Biochemist: The target is a cupin 2 conserved barrel domain-containing protein from Gulosibacter, with this sequence: MGDLGAELAAAAADSGGAIWTLAEDPRDLDANVIRLPAGDRIEPFDGPDLDVLVVVLSGDGVLRTDAEVVTLSEGSAVWLPRCARRGFAAGDRGLAYLTVHRRREPEPLMPRLRER

The starting binder is a nanobody: QVQLVESGGGLVQPGGSLRLSCVDSRSLLKYSYMNWYRQAPGKERELVAALRNGGRTEYADSVKGRFTISRDNAKNTVYLQMRDLKPEDTAVYYCNLERIDTGARAPWGQGTQVTVSS

Structure prediction before any mutation:
Amino acid sequence: MGDLGAELAAAAADSGGAIWTLAEDPRDLDANVIRLPAGDRIEPFDGPDLDVLVVVLSGDGVLRTDAEVVTLSEGSAVWLPRCARRGFAAGDRGLAYLTVHRRREPEPLMPRLRER
Amino acid sequence: QVQLVESGGGLVQPGGSLRLSCVDSRSLLKYSYMNWYRQAPGKERELVAALRNGGRTEYADSVKGRFTISRDNAKNTVYLQMRDLKPEDTAVYYCNLERIDTGARAPWGQGTQVTVSS
């Protein structure tokens, strides 16, 4: 169970990265909240072979794709089709957004079990 | 496309140390999980160290206490400090970025060879 408002309020002003991650098990979905401090950005990168829903939780900025630049504000919802190239730039208030997509199979960090 | 360049490998005696570097020209480190993998001849590639959000680190049992993953955001560089190296650490070492928000991975680089022999 998570309180995203509390996570946003607790994040340091100059921090960036994931500030919340869905950790339930089992689950069919992965979800993350990503924060960019003011003026920071994520250069465009090819998306994975899965669709992503993006919902802006706080701040302002832009989403850049090959086809367009989308202005983002609190409450903006954007669907990103599989493989679509995308990047983000935070405005003066920073940018925090939720991503939701189908769960990917995790790669093991370590051998988990040996055969009997 | 994102390109990762590993360096710092070499030939070292057992008990020695090396520091591997991985440079990310696109400045994506804080929005990605950082991983170091290795692949010994005839074996599958395995994850040995990971740097997660909030600075958390995770290690394979075989390297815990001997290897340290870290980053320098100003240099867009991830490091793997290896100490007390053993012959079983001989492998090609690869770094990898996994986007936190989507899980997208950069293509594998060429890696850097580490050889531990007496």

Where does it sit?

Structural biologist: Its CDR3 loop lies against the barrel strands carrying target N32, I34, T99 and H101, and the loop carrying F45 and P48. CDR1 reaches target D40 and I42, CDR2 meets target A18, and the framework touches target E107 and L109. Numbering is sequential along each chain, rather than by an antibody scheme. All structures and binding outcomes here are predictions, with no measured affinities behind them.

Biochemist: The opening step is D101N in CDR3. The aspartate packs against target I34 and T99 and hydrogen-bonds to Y97, while its backbone bonds to target T99 and H101.

Structural biologist: Predicted binding is weaker, and no reliable pose emerges. Asparagine is almost the same size, so the carboxylate's charge or hydrogen bonding may matter.

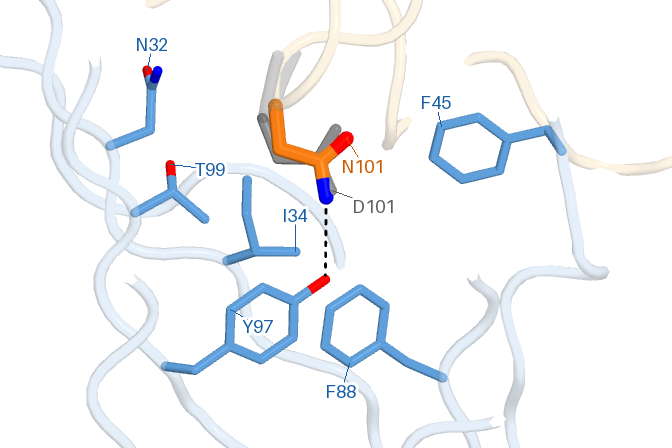
D101N near target I34, Y97 and T99, with the old side chain gray, the new one orange and target residues blue. Throughout, dashed lines are the polar contacts of just the one model drawn; the text follows the consensus of the predictions, so the two can differ.

Biochemist: What about L28I+I100Q? In CDR1, L28 rests on target F45. In CDR3, I100 touches target A18, N32 and I34, with a backbone hydrogen bond to N32.

Structural biologist: The modelled interface improves, making this the parent sequence, on which further replacements are built. I28 has no steady contact. Q100 keeps the backbone bond and adds one to the target's A18 backbone, while binder T102 gains contact with target H101. The amide may suit that exposed backbone, though neither replacement is isolated.

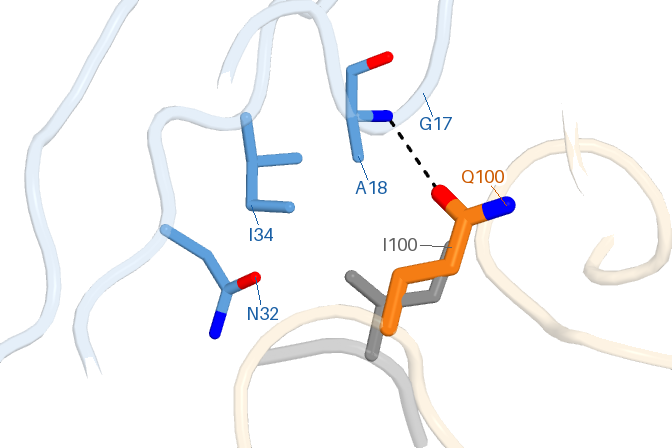
I100Q beside target G17, A18, N32 and I34.

Biochemist: Next is Y31L+R52F. CDR1's Y31 lies against target G16, G17, I34, L36, D40 and I42, and hydrogen-bonds to D40. CDR2's R52 has no lasting contact.

Structural biologist: Predicted affinity is much lower, with no dependable pose. Leucine lacks the broad ring and hydroxyl, a plausible cause, but R52F may contribute.

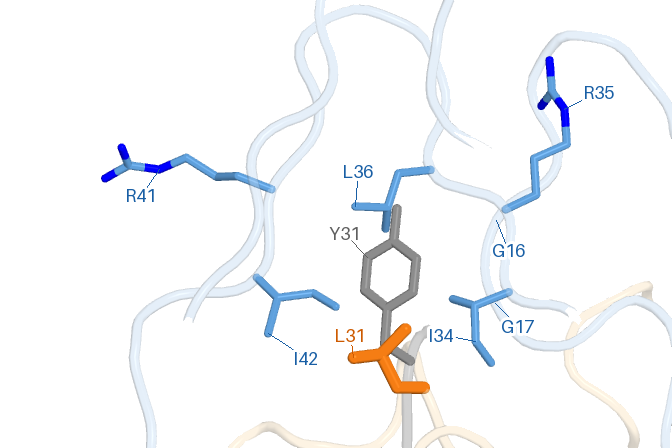
Y31L among target G17, I34, L36 and I42.

Biochemist: And K30T+R52Y? CDR1's K30 touches target G16 and forms a salt bridge with D40, while R52 sits clear of the target.

Structural biologist: The pair is predicted to be highly damaging, leaving the binder's placement uncertain. Threonine cannot make that salt bridge. However, both this step and the previous one put a ring at binder position 52, so the cause is unresolved.

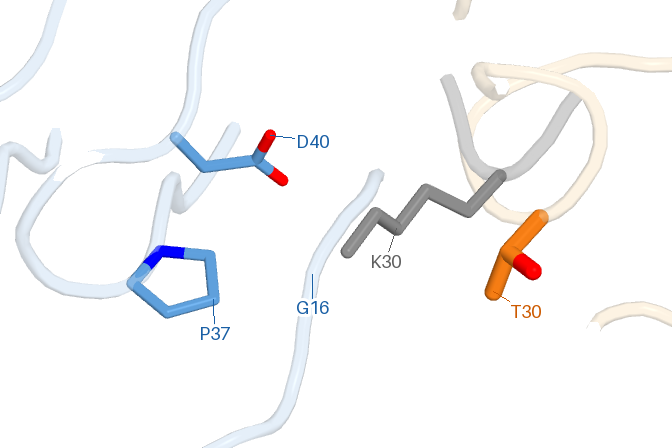
K30T, overlaid on the parent pose, near target G16, P37 and D40.

Biochemist: N53F changes a CDR2 asparagine that now only grazes target A18.

Structural biologist: Predicted binding is stronger, and this becomes the parent sequence. The pose shifts, and F53 lies along target A18, I19, W20 and T21. The ring probably covers nonpolar surface that the small amide leaves exposed.

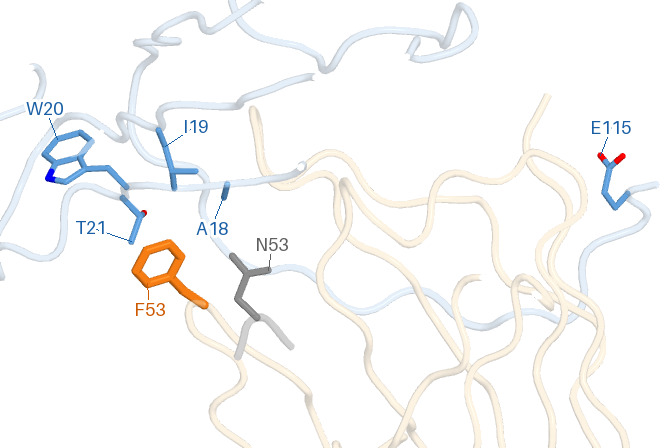
N53F beside target A18, I19, W20 and T21.

Biochemist: What happens with R99P, where CDR3's arginine leans on target F45?

Structural biologist: The modelled interface deteriorates sharply, and no clear pose remains. Proline removes the long side chain and constrains the backbone, either of which could unsettle CDR3.

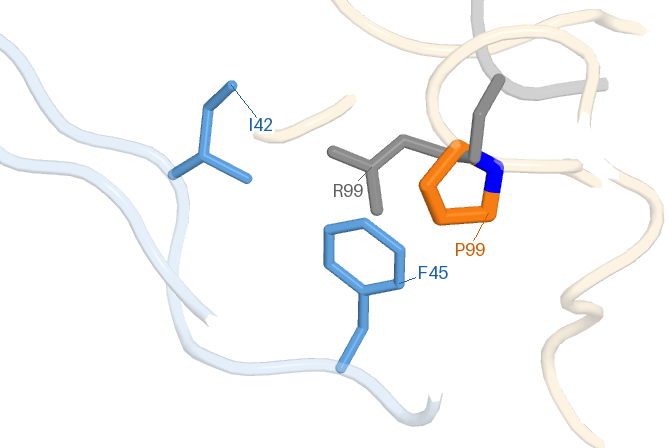
R99P near target I42 and F45.

Biochemist: D101N comes up again in this parent sequence. The aspartate still touches target I34 and T99, with backbone bonds to T99 and H101, but shows no bond to Y97.

Structural biologist: It is expected to reduce affinity greatly, again without a reliable pose. The bond to target Y97 therefore seems insufficient to explain the preference for aspartate. Charge may matter, but the contacts do not settle it.

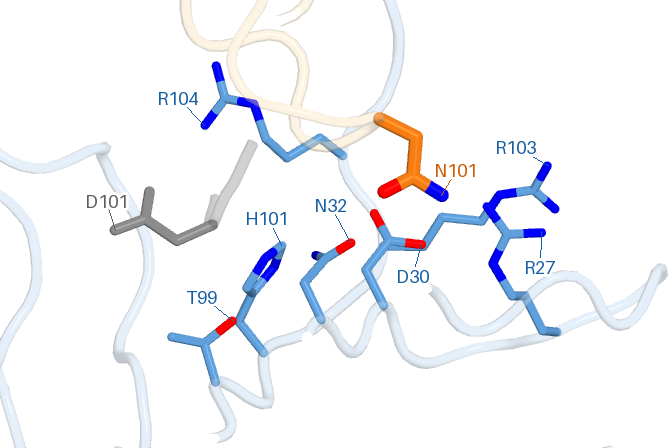
D101N, overlaid on the parent pose, near target N32, T99, H101 and R104.

Biochemist: Consider F53R+T102I. F53 covers target A18 through T21, and CDR3's T102 touches target P48 and H101.

Structural biologist: Predicted binding is far weaker, and the binder has no convincing placement. Arginine brings charge to a largely nonpolar patch, and isoleucine may crowd its site. Either could be responsible.

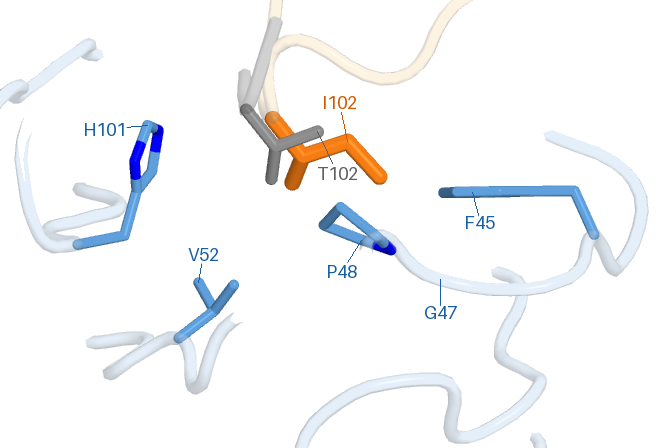
T102I among target F45, P48, V52 and H101.

Biochemist: F53W+D101G alters that same ring, along with the aspartate against target I34 and T99.

Structural biologist: Predicted affinity falls steeply, with no trustworthy pose. Tryptophan may be too bulky, or glycine may loosen CDR3.

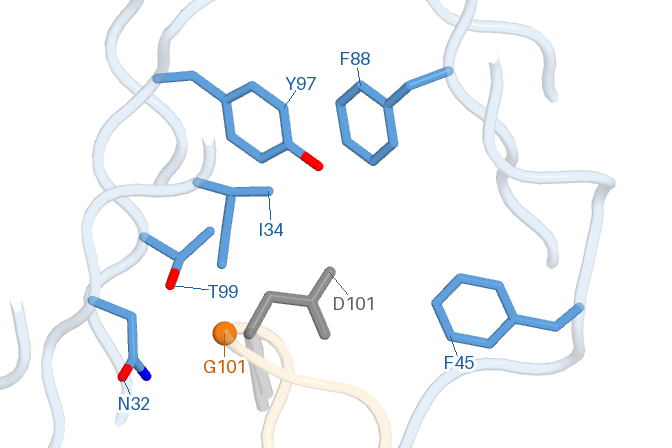
D101G near target N32, I34, Y97 and T99.

Biochemist: What does D101G do alone, removing the side chain against target I34 and T99?

Structural biologist: Predicted binding is weaker, though less so than with the pair. G101 keeps the backbone bonds to target T99 and H101, but the pose shifts. Y31 leaves target I34, Q100 loses its bond to target N32, and T102 leaves target H101. The aspartate seems to help position its neighbours, and F53W appears to add a cost in this background.

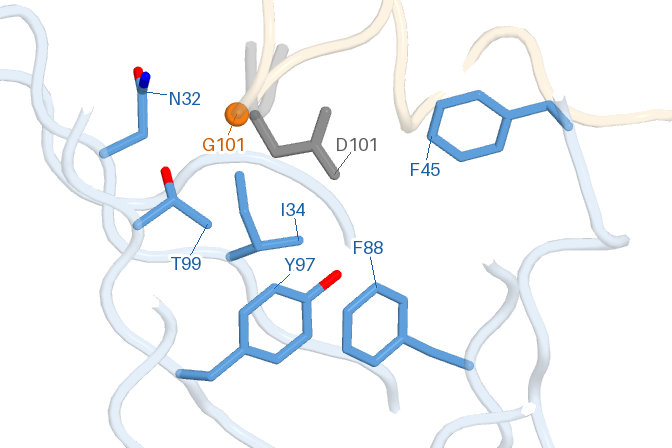
D101G beside target I34, F45, Y97 and T99.

Biochemist: Then Q100Y. The glutamine touches target A18 and bonds to its backbone, while its own backbone bonds to target N32.

Structural biologist: This is predicted to be severely damaging, and no pose is well supported. A rigid ring may fit poorly where the slender amide reaches the target's backbone.

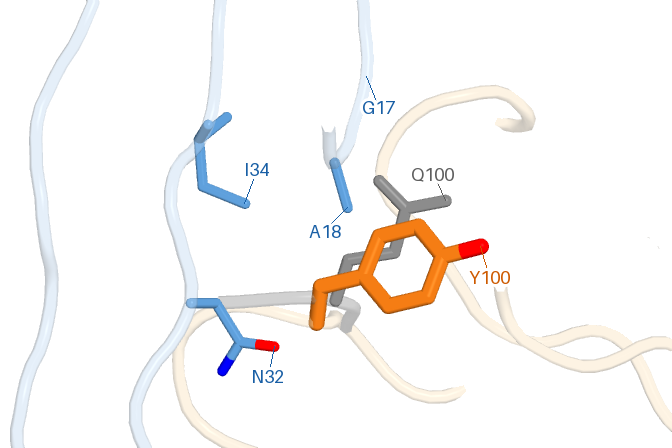
Q100Y near target G17, A18, N32 and I34.

Biochemist: G103S adds a side chain to a CDR3 glycine that just brushes target R104.

Structural biologist: Predicted affinity is much lower, and the pose becomes uncertain. So light a contact explains little. The loop may need a backbone conformation that glycine adopts more easily.

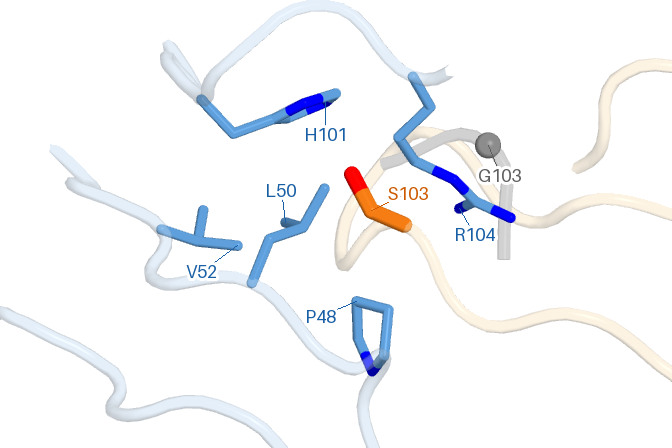
G103S near target P48, H101 and R104.

Biochemist: How does R99N fare, shortening the side chain on target F45?

Structural biologist: It is expected to reduce affinity sharply, with no settled pose. Like proline, asparagine lacks arginine's long hydrocarbon stem, which may be what the target's ring needs.

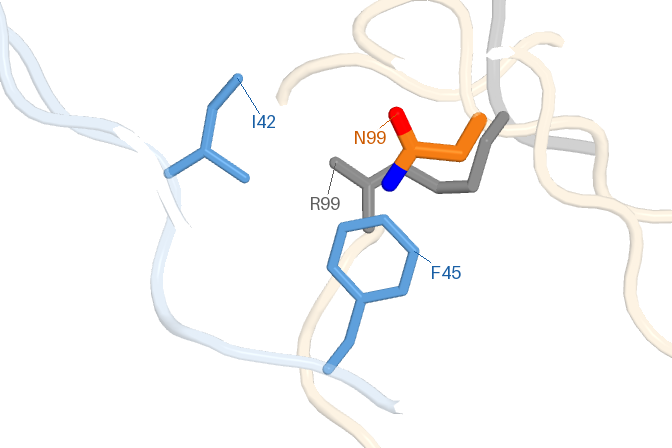
R99N beside target I42 and F45.

Biochemist: T102A trims the threonine lying against target P48 and H101.

Structural biologist: The modelled interface deteriorates badly. The pose shifts, and A102 touches target V52 instead. Binder D101 loses its packing on target T99 and its backbone bonds to target T99 and H101. Threonine's branched bulk probably holds this stretch in register.

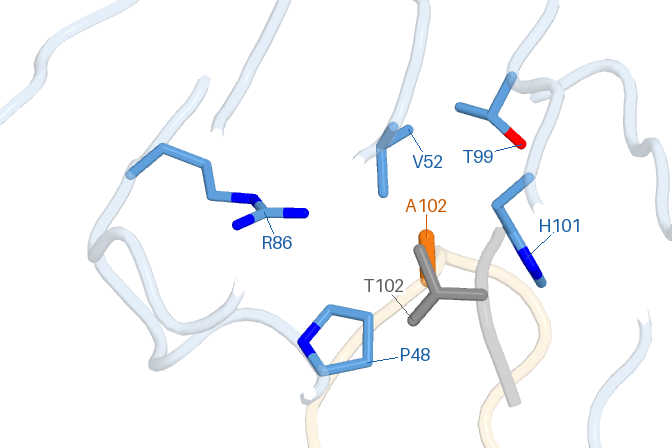
T102A among target P48, V52, T99 and H101.

Biochemist: And Q100V, replacing the glutamine that bonds to target A18 and N32?

Structural biologist: Predicted binding is much weaker, with no credible pose. Valine is short and cannot offer a side-chain hydrogen bond. Neither can the starting isoleucine, which does yield a pose, so reach may matter too.

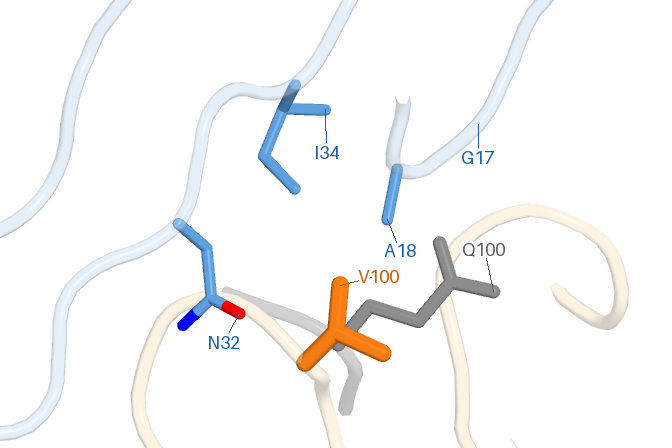
Q100V near target G17, A18, N32 and I34.

Biochemist: R99M+A106L makes two CDR3 replacements. R99 rests on target F45, and A106 has no regular contact.

Structural biologist: Together they are expected to enhance affinity, and both enter the parent sequence. The pose shifts: M99 packs against target F45, L106 grazes it, and binder D101 loses its backbone bond to target H101. Methionine's success in this pair fits a need for length over charge, though the gain cannot be assigned to either replacement.

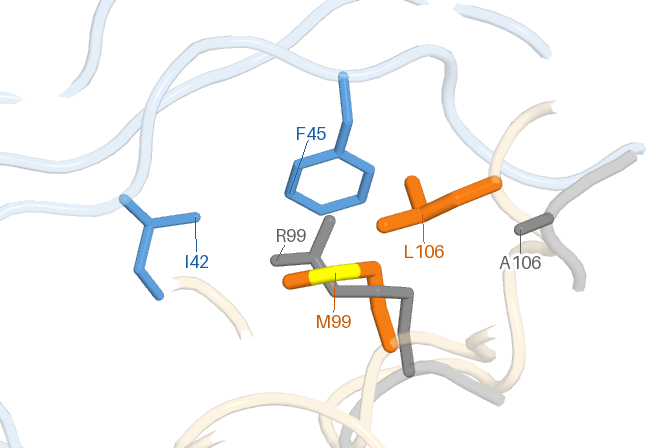
R99M+A106L beside target I42 and F45.

Biochemist: What about M34P, at the end of CDR1? The methionine makes no steady contact with the target.

Structural biologist: It is predicted to be advantageous and is carried forward. Proline makes no steady contact either, so the contacts do not explain the gain. An effect on the loop's shape is possible.

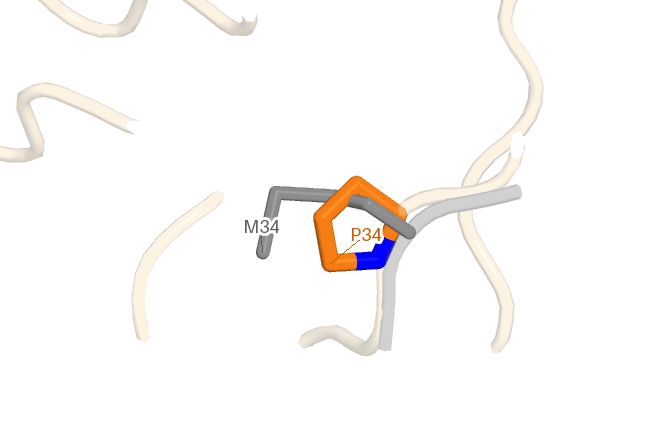
M34P, with no target residue close enough to draw.

Biochemist: E58V changes a CDR2 glutamate that also lacks a lasting contact.

Structural biologist: Predicted affinity is about the same, and the parent sequence keeps glutamate. Valine also stays clear of the target, which probably explains the indifference.

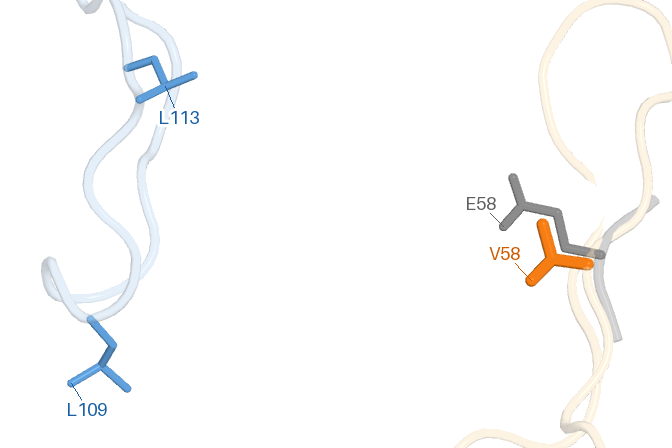
E58V near target L109 and L113.

Biochemist: Now T102V. In this parent sequence, the threonine touches target P48, V52 and H101, and its backbone bonds to target R104.

Structural biologist: It is predicted to be tolerated, with no clear gain, so threonine stays. V102 touches target F45, P48, V52, T99 and H101, without the bond to R104, and binder D101 regains its bond to target Y97. Set beside alanine, this suggests that branched shape matters more than the hydroxyl.

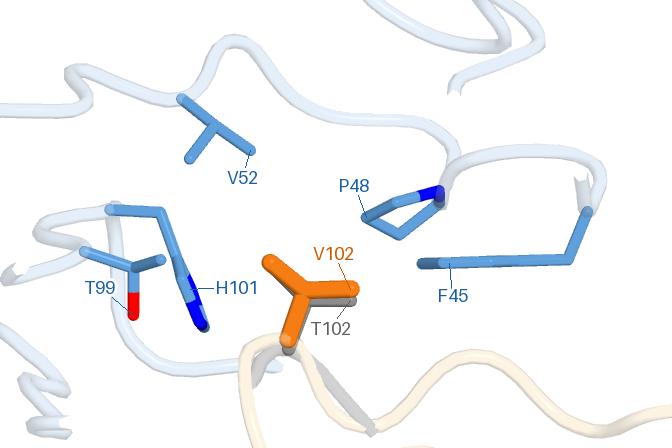
T102V among target F45, P48, V52, T99 and H101.

Biochemist: Which design comes out best overall?

Structural biologist: The one carrying L28I+M34P+N53F+R99M+I100Q+A106L. Its predicted binding is far stronger than the starting design's, and its interface is modelled with confidence: QVQLVESGGGLVQPGGSLRLSCVDSRSILKYSYPNWYRQAPGKERELVAALRFGGRTEYADSVKGRFTISRDNAKNTVYLQMRDLKPEDTAVYYCNLEMQDTGARLPWGQGTQVTVSS

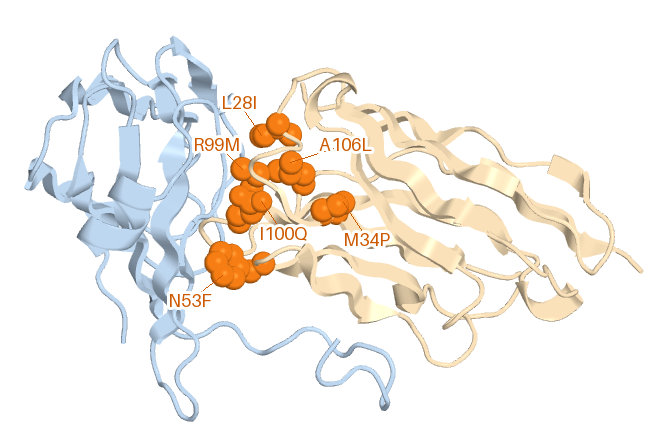
The final complex, with the target pale blue, the binder pale orange and side chains that differ from the start as orange spheres.

Biochemist: So what does this target want from a binder?

Structural biologist: The predictions favor a closely fitted CDR3. That means a long side chain at binder 99 against target F45, glutamine at 100 reaching the target's A18 backbone, and aspartate at 101 against target I34 and T99. Binder 102 suits threonine or valine beside target P48 and V52, and 103 suits glycine. In CDR2, phenylalanine at 53 covers target A18 through T21.

In CDR1, K30 and Y31 both engage target D40 and look worth keeping, although each is only replaced alongside R52. Binder I28 and L106 end up against target I42 and F45 respectively, with their individual value unresolved, and binder P34 appears to help indirectly.

The predictions disfavor proline or asparagine at binder 99, tyrosine or valine at 100, asparagine or glycine at 101, alanine at 102 and serine at 103. Rings at 52, arginine or tryptophan at 53 and isoleucine at 102 also warrant caution, on the weaker evidence of paired replacements.